Student: The target is a DUF2271 domain-containing protein: MRVTLTIALSGLLATSPAYATTLDINVEVPKLNVAEYHRPYVAVWLEGADQKVAASLAVWYQQTGNSEGHGTKWLPDLRQWWRKSGRELKVPVDGVTGPTKPAGTHALSFTDKQPALKSLAPGNYTLVVEAVREVGGRELLKVPFTWPATAPQSGKAQGSTELGLVTLSAKP

The starting design is a 71-residue minibinder: SERERRIEALYAIIQMLYEMIMAIDEESEEIARKGEPGDPEVERKLAEKAKAKEELWAINYKVRRELKKAQ

The predicted pose of the binder on its target:
Amino acid sequence: MRVTLTIALSGLLATSPAYATTLDINVEVPKLNVAEYHRPYVAVWLEGADQKVAASLAVWYQQTGNSEGHGTKWLPDLRQWWRKSGRELKVPVDGVTGPTKPAGTHALSFTDKQPALKSLAPGNYTLVVEAVREVGGRELLKVPFTWPATAPQSGKAQGSTELGLVTLSAKP
Amino acid sequence: SERERRIEALYAIIQMLYEMIMAIDEESEEIARKGEPGDPEVERKLAEKAKAKEELWAINYKVRRELKKAQ
């Protein structure tokens, strides 16, 4: 009797086209008390088991030109991101690139039906978040997860300098 | 103008420095991939690469300060 009920609930979740596997990410940009504060450049991406980029999720950079030059000139400061994928990316990219963010927690939400994730093969992945600040530090955080989610998952990584708390939640 | 040419030259130097830093990162990754963890010779080679990279970053920051002055 109880086993039958459990199977029916699992089956309903697996077969409905209205259900989508989700990936929810929170990235905290800490408030820093420093003499010269600049908002960080931040890149958020997924790596497969081979440590290659499987999906690019967000790149926050100064998108406007000014007397110091165009913000794209400083994208190579995101060292891991630049080497692994960024130098081949033609910015701006809709759905991925955006402006720098103020201090606070910033949400990124995706489903398996969206371009970022729709071609992502089943497997073990790592969320990578890299932040860098002009005349400041650089920090990189990693959160492992499995995609697609067959049961609710969560993970976190706590930054110490240029990033705060990074959380990940994956749900069927 | 002369100011515009100087600004463009400073950007070109910054781009060159990024390329040199990237080359060091690639060499370091190769050394780490082929070497055994904890091998003192591997650690020495990686430390030499890290020092060279730190020197290039210092130059990069100095060039950025010159770029701000060129305003």
């Amino acid at each position: 009797m109880r086993v039958t009920l459990t199977i029916a609930l699992s089956g309903l979740l697996a077969t409905s086209p209205a259900y989508a596997t989700t990936l929810d990410i929170n990235v905290e940009v800490p408030k820093l008390n420093v003499a010269e504060y600049h908002r960080p450049y931040v890149a958020v991406w997924l790596e497969g088991a081979d440590q290659k980029v499987a999906a690019s999720l967000a790149v926050w950079y100064q998108q406007t030109g000014n007397s110091e030059g165009h913000g794209t000139k400083w994208l190579p400061d995101l060292r891991q991101w630049w080497r692994k994928s960024g130098r081949e990316l033609k910015v701006p990219v809709d759905g991925v690139t955006g402006p720098t963010k103020p201090a606070g927690t910033h949400a990124l939400s995706f489903t398996d039906k969206q371009p970022a994730l729709k071609s992502l093969a089943p497997g073990n992945y790592t969320l990578v978040v890299e932040a860098v600040r002009e005349v400041g530090g650089r920090e990189l955080l990693k959160v492992p997860f499995t995609w697609p989610a067959t049961a609710p998952q969560s993970g976190k990584a706590q930054g110490s300098t240029e990033l705060g708390l990074v959380t990940l939640s994956a749900k069927p | 103008s002369e100011r515009e040419r100087r600004i463009e030259a400073l950007y070109a130097i910054i781009q060159m420095l990024y390329e040199m830093i990237m080359a060091i990162d690639e060499e370091s990754e190769e050394i780490a991939r082929k070497g055994e963890p904890g091998d003192p010779e591997v650690e020495r080679k990686l430390a030499e690469k890290a020092k060279a990279k730190e020197e290039l970053w210092a130059i990069n920051y100095k060039v950025r300060r010159e770029l701000k002055k060129a305003q």

How does it sit on the target?

Tutor: Its two helices have no reliably predicted placement there. Every structure and outcome we discuss is computed, and none comes from measurement.

Student: How does R64A, in the binder's second helix, compare with the start?

Tutor: It is predicted to bind more weakly. Alanine removes a long, positive side chain, but without a dependable pose, contacts cannot explain the loss. The start remains our reference, the best design so far.

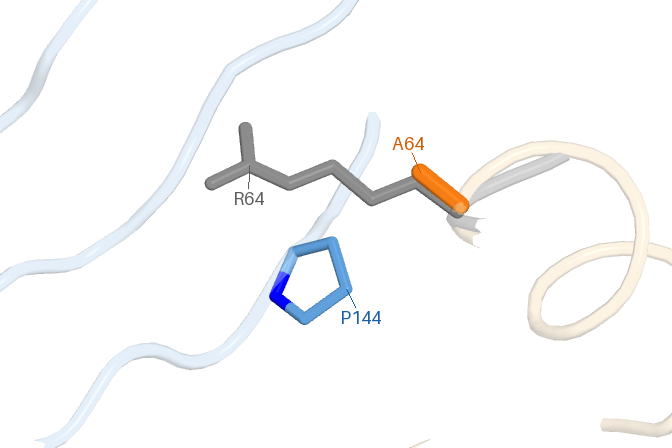
R64A near target P144, with the old binder laid onto the new pose, the old side chain gray, the new one orange and target residues blue. Each close-up shows one of several predicted models, with close polar atoms joined by dashes; the discussion ignores those that don't recur across predictions.

Student: What is the net effect of reversing that charge with R64E?

Tutor: A net loss in predicted binding, again with no settled placement to interpret. R64 stays.

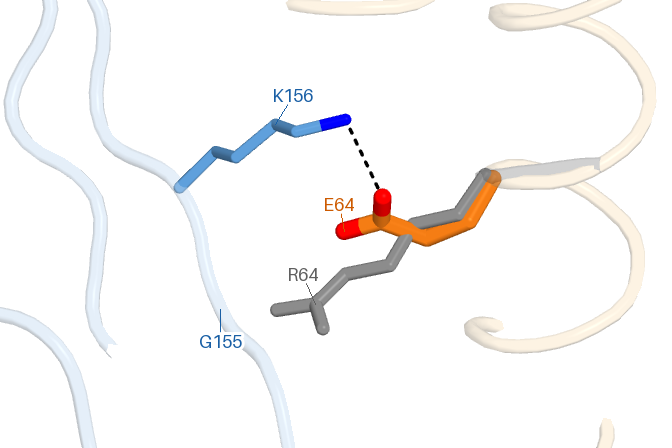
R64E near target G155 and K156, with the old binder laid onto the new pose.

Student: Is W57H, on the same helix, likely to gain or lose affinity?

Tutor: It is expected to lose affinity. Histidine offers a smaller, more polar ring, but its partners are uncertain, so the cause stays open.

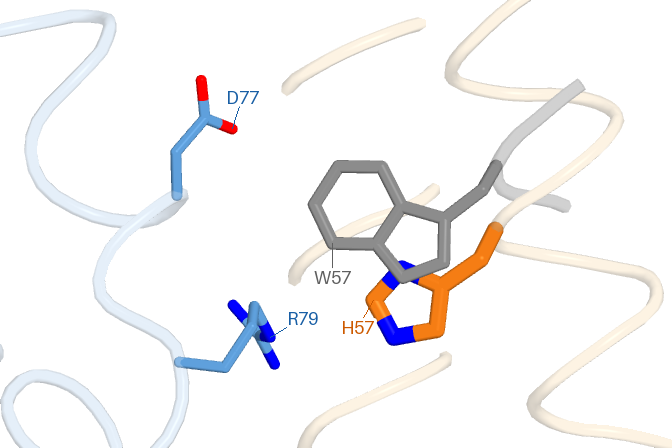
W57H with target D77 and R79.

Student: Does M22F, in the first helix, impair binding?

Tutor: No, predicted binding improves greatly. A well-defined pose appears, with binder F22 against target P76 and W82. A rigid aromatic ring probably suits those two rings better than flexible methionine does. This becomes the reference.

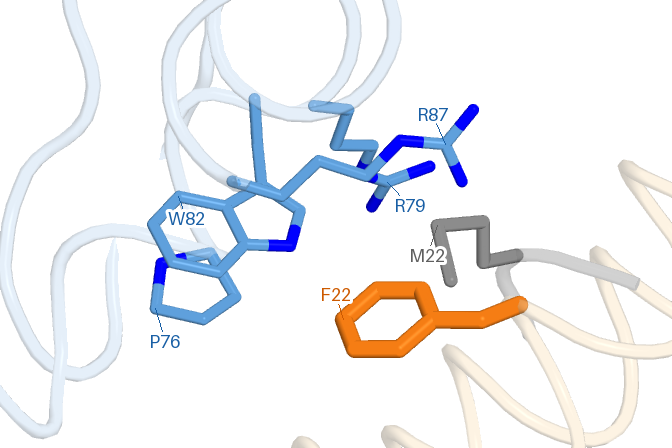
M22F with target P76, R79, W82 and R87.

Student: Binder Y11 rests on target K73 and W74, binder K53 has no steady partner, and binder E54 forms a salt bridge with target R79. Does Y11F/K53A/E54Q loosen the hold?

Tutor: No, the modelled hold becomes firmer, and all three edits carry forward. F11 keeps the same partners, A53 grazes target R79, and Q54 gives up the bridge. Binder I21 and F22 now meet target R79, while F22 also gains target R83 and leaves P76. The new packing may outweigh the lost bridge, but no single edit can take the credit.

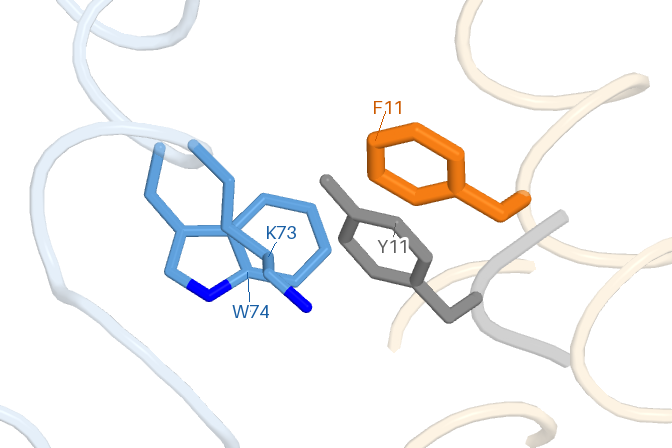
Y11F with target K73 and W74.

Student: Binder R64 lies against target W74 and pairs with target D77. What is the outcome of R64Y?

Tutor: A large reduction in predicted binding, and the pose becomes uncertain. Tyrosine cannot form that salt bridge, which may be why it is a poor substitute.

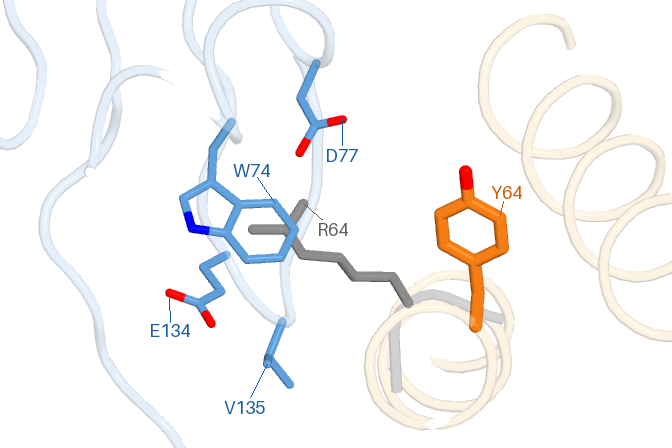
R64Y with target W74, D77, E134 and V135.

Student: Binder D25 bridges to target R79 and leans on R83. Binder E26 bridges to that same R83, and binder R65 brushes target E36 and V135. How does D25M/E26D/R65M compare?

Tutor: It is predicted to bind about as the reference does, so it is not kept. M25 rests on target R83, D26 pairs with target R87, and M65 lies against target V135. Binder F22 regains target P76, but binder I21, E29 and W57 lose contacts with target R79, K84 and D77, respectively. Gains and losses may roughly cancel.

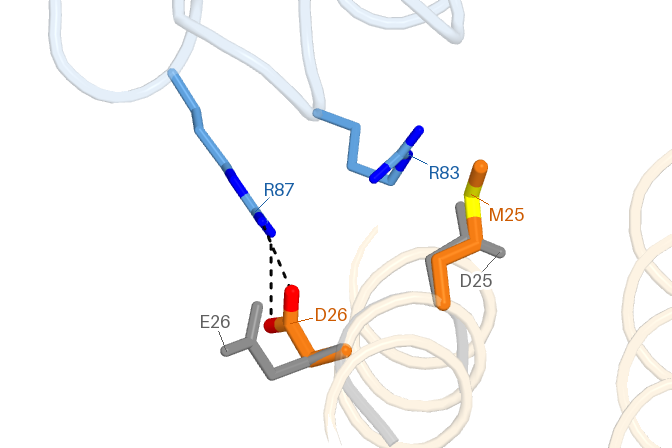
D25M/E26D with target R83 and R87, the old binder laid onto the new pose.

Student: Returning to binder R64, beside target W74 and D77, what is the net effect of R64W?

Tutor: A large net loss in computed binding, with no reliable pose. Both aromatic replacements fare badly, suggesting that a broad ring cannot replace arginine's charge and flexible reach.

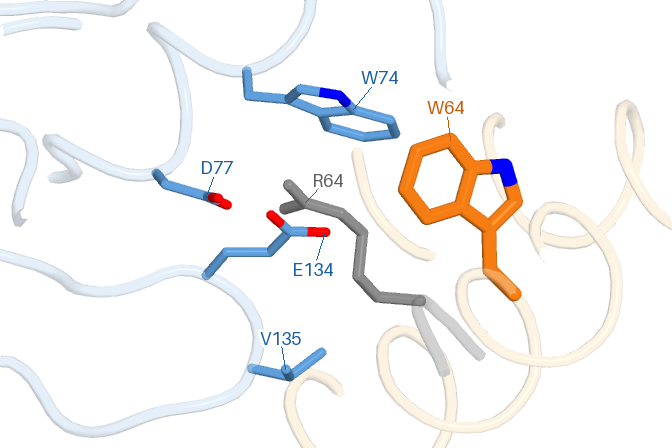
R64W laid onto the earlier design's pose, with target W74, D77, E134 and V135.

Student: Binder Y61 touches target V135 and G136, hydrogen bonding to the latter's backbone. Should Y61I gain or lose affinity?

Tutor: It is expected to gain, and I61 joins the reference. It keeps the contact with target V135, whose backbone now hydrogen bonds to binder R65. A compact hydrophobic side chain may fit this loop better, despite giving up tyrosine's hydrogen bond.

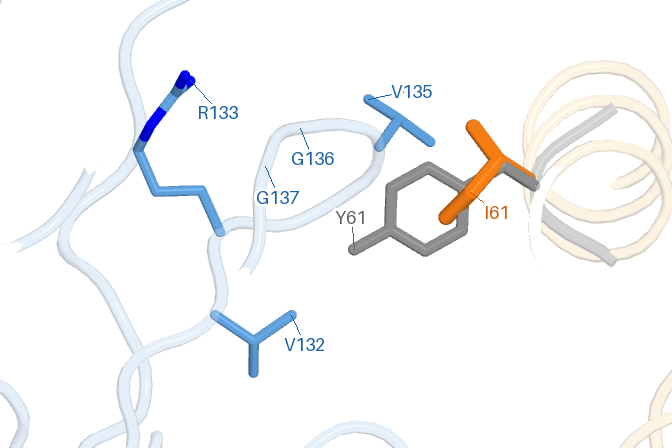
Y61I with target V132, R133, V135, G136 and G137.

Student: Binder Y18 rests on target P76 and hydrogen bonds to D77. Binder F22 meets target R79, W82 and R83, and binder I61 meets target V135. Does Y18K/F22W/I61Q impair binding?

Tutor: Yes, predicted binding is severely impaired. K18 has no steady partner, W22 shifts to target R83 and R87, and Q61 only skims target D77 and R133 through G136. Binder W57 gains target V132, but binder F11 and I14 leave target W74, and binder D25 loses target Q80. Disrupted hydrophobic packing is a plausible cause, though the edits cannot be separated.

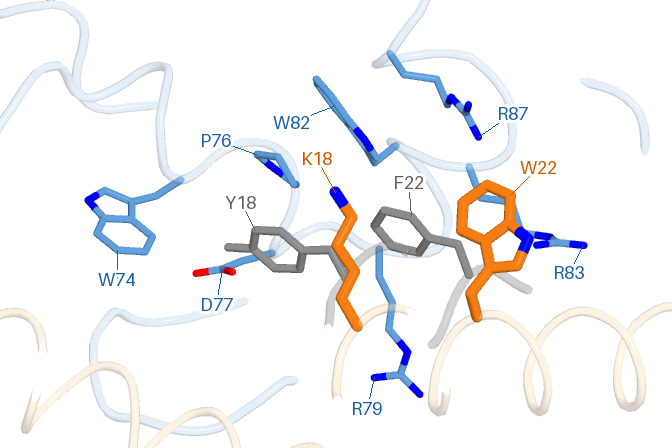
Y18K/F22W with target W74, P76, D77, R79, W82, R83 and R87.

Student: Beyond binder F22 and its contact with target W82, binder E26 bridges to target R83 and R87, and binder E29 to target R83 and K84. Does F22W/E26Y/E29Y reduce the hold?

Tutor: Yes, the modelled hold drops sharply, and no clear placement remains. Removing two acids from a positive patch could be responsible, as could crowding by three larger rings.

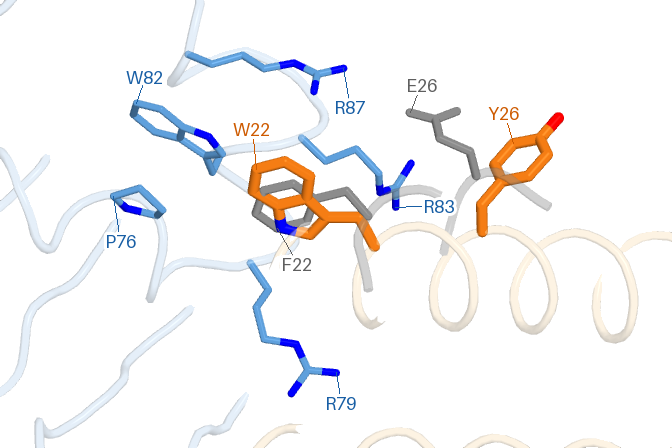
F22W/E26Y with target P76, R79, W82, R83 and R87.

Student: Binder K51 has no steady target contact. What comes of K51A?

Tutor: No meaningful shift in predicted binding, so the reference stands. Alanine has no partner either, which likely explains the tolerance, although binder R65 loses its hydrogen bond to target V135.

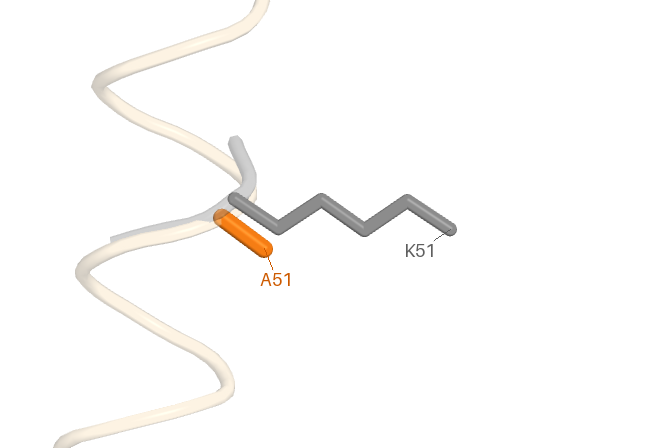
K51A, with no target residue close enough to draw.

Student: How does E26D alone compare, given that binder E26 pairs with target R83 and R87?

Tutor: It is predicted to bind much as the reference does, and E26 stays. The shorter acid keeps both bridges, so charge seems to matter more than length here. Binder R64's contact and R65's hydrogen bond with target V135 disappear at little apparent cost.

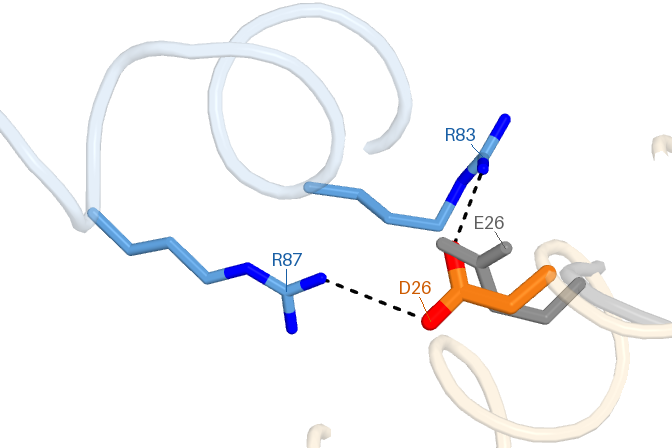
E26D with target R83 and R87.

Student: Binder F22 sits among target R79, W82 and R83. What is the net effect of F22H?

Tutor: A large net loss in predicted binding. Histidine still touches target R79 and W82, but not R83. Binder D25 loses target Q80 and R83, and binder E26 loses its bridge to that arginine, though binder R65 gains one to target E36. A smaller, polar ring probably supports this whole cluster less well.

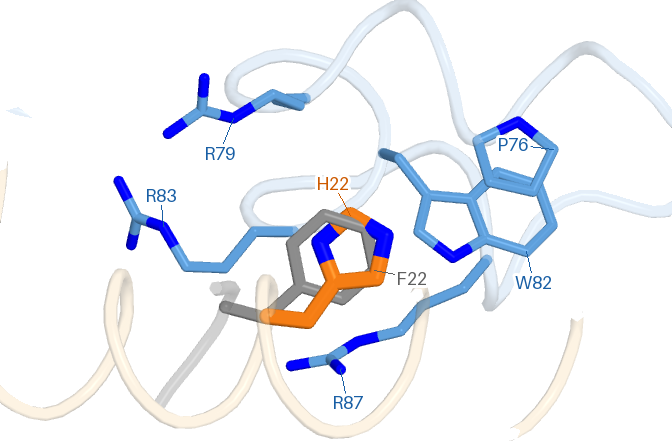
F22H with target P76, R79, W82, R83 and R87.

Student: Binder D25 engages target R79, Q80 and R83, binder A53 grazes target R79, and binder R64 meets target W74, D77 and V135. Is D25N/A53G/R64E likely to gain or lose affinity?

Tutor: It is expected to lose a great deal, and its pose is unresolved. E64 could repel target D77, N25 lacks the charge for a salt bridge, and glycine can destabilize a helix. Any of these may contribute.

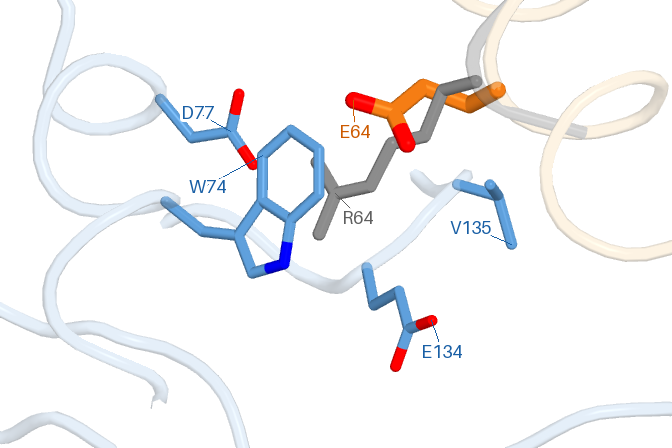
R64E, with the variant laid onto the earlier design's pose beside target W74, D77, E134 and V135.

Student: Binder D25 bridges to target R79 and hydrogen bonds to target Q80. Does D25Q alone impair binding?

Tutor: Yes, predicted binding is badly impaired. Glutamine lies against target R79 and R83 and hydrogen bonds to the latter, but both original links vanish. Binder R64 and R65 also lose interactions with target V135. Lost charge may contribute, yet uncharged M25 was tolerated alongside other edits, so it cannot be the whole explanation.

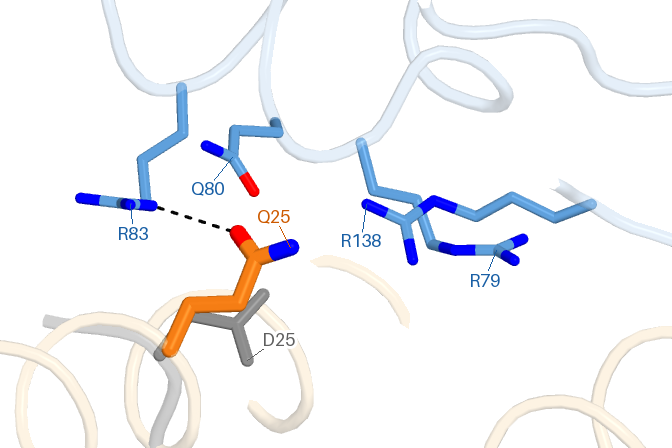
D25Q with target R79, Q80, R83 and R138.

Student: Binder Y18 touches target P76 and hydrogen bonds to target D77. Does Y18W reduce the hold?

Tutor: No, the computed hold becomes firmer, and W18 is kept. It preserves both interactions while spreading against target W74 and D77, and binder R64 gains packing and a salt bridge with target E134. Tryptophan probably helps by covering more surface while still donating a hydrogen bond.

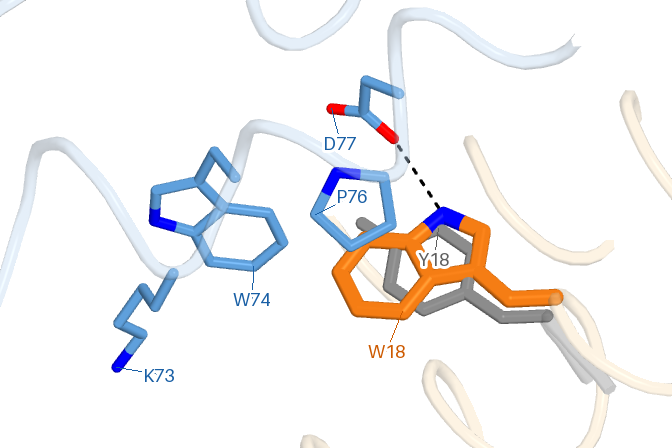
Y18W with target K73, W74, P76 and D77.

Student: Which design is best overall?

Tutor: The one carrying Y11F/Y18W/M22F/K53A/E54Q/Y61I, which has a confidently modelled interface and is predicted to bind far better than the start: SERERRIEALFAIIQMLWEMIFAIDEESEEIARKGEPGDPEVERKLAEKAKAAQELWAINIKVRRELKKAQ

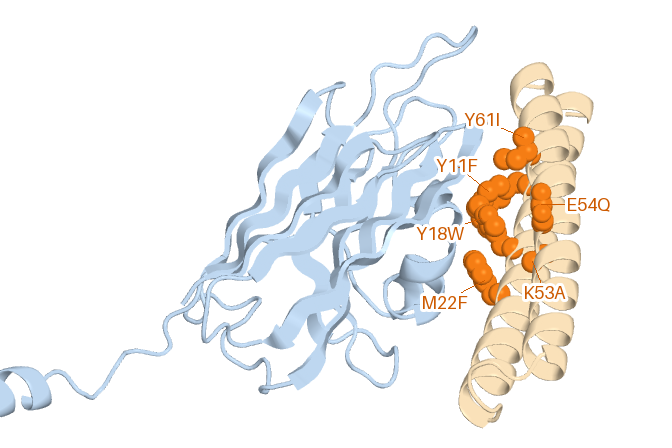
The final complex, with the target pale blue, the binder pale orange and side chains that differ from the start as orange spheres.

Student: What does this target want from a binder?

Tutor: On the first helix, the predictions favor a hydrophobic stripe followed by acids. Binder F11, I14 and W18 gather around target W74, with W18 also hydrogen bonding to target D77. Phenylalanine at 22 fits among target P76, R79, W82 and R83. Binder D25, E26 and E29 then face the target's positive R79, R83, K84 and R87, and either acid serves at 26.

On the second helix, they favor W57 against target D77, R79 and R138, a compact hydrophobic residue at 61 against target V135, and arginine at 64 pairing with target D77 and E134. Binder position 51 tolerates alanine.

They argue against histidine at 22 or 57, glutamine at 25, and alanine, glutamate or large aromatics at 64. Tryptophan at 22 and tyrosines at 26 and 29 also look risky, though they appear only in combined edits.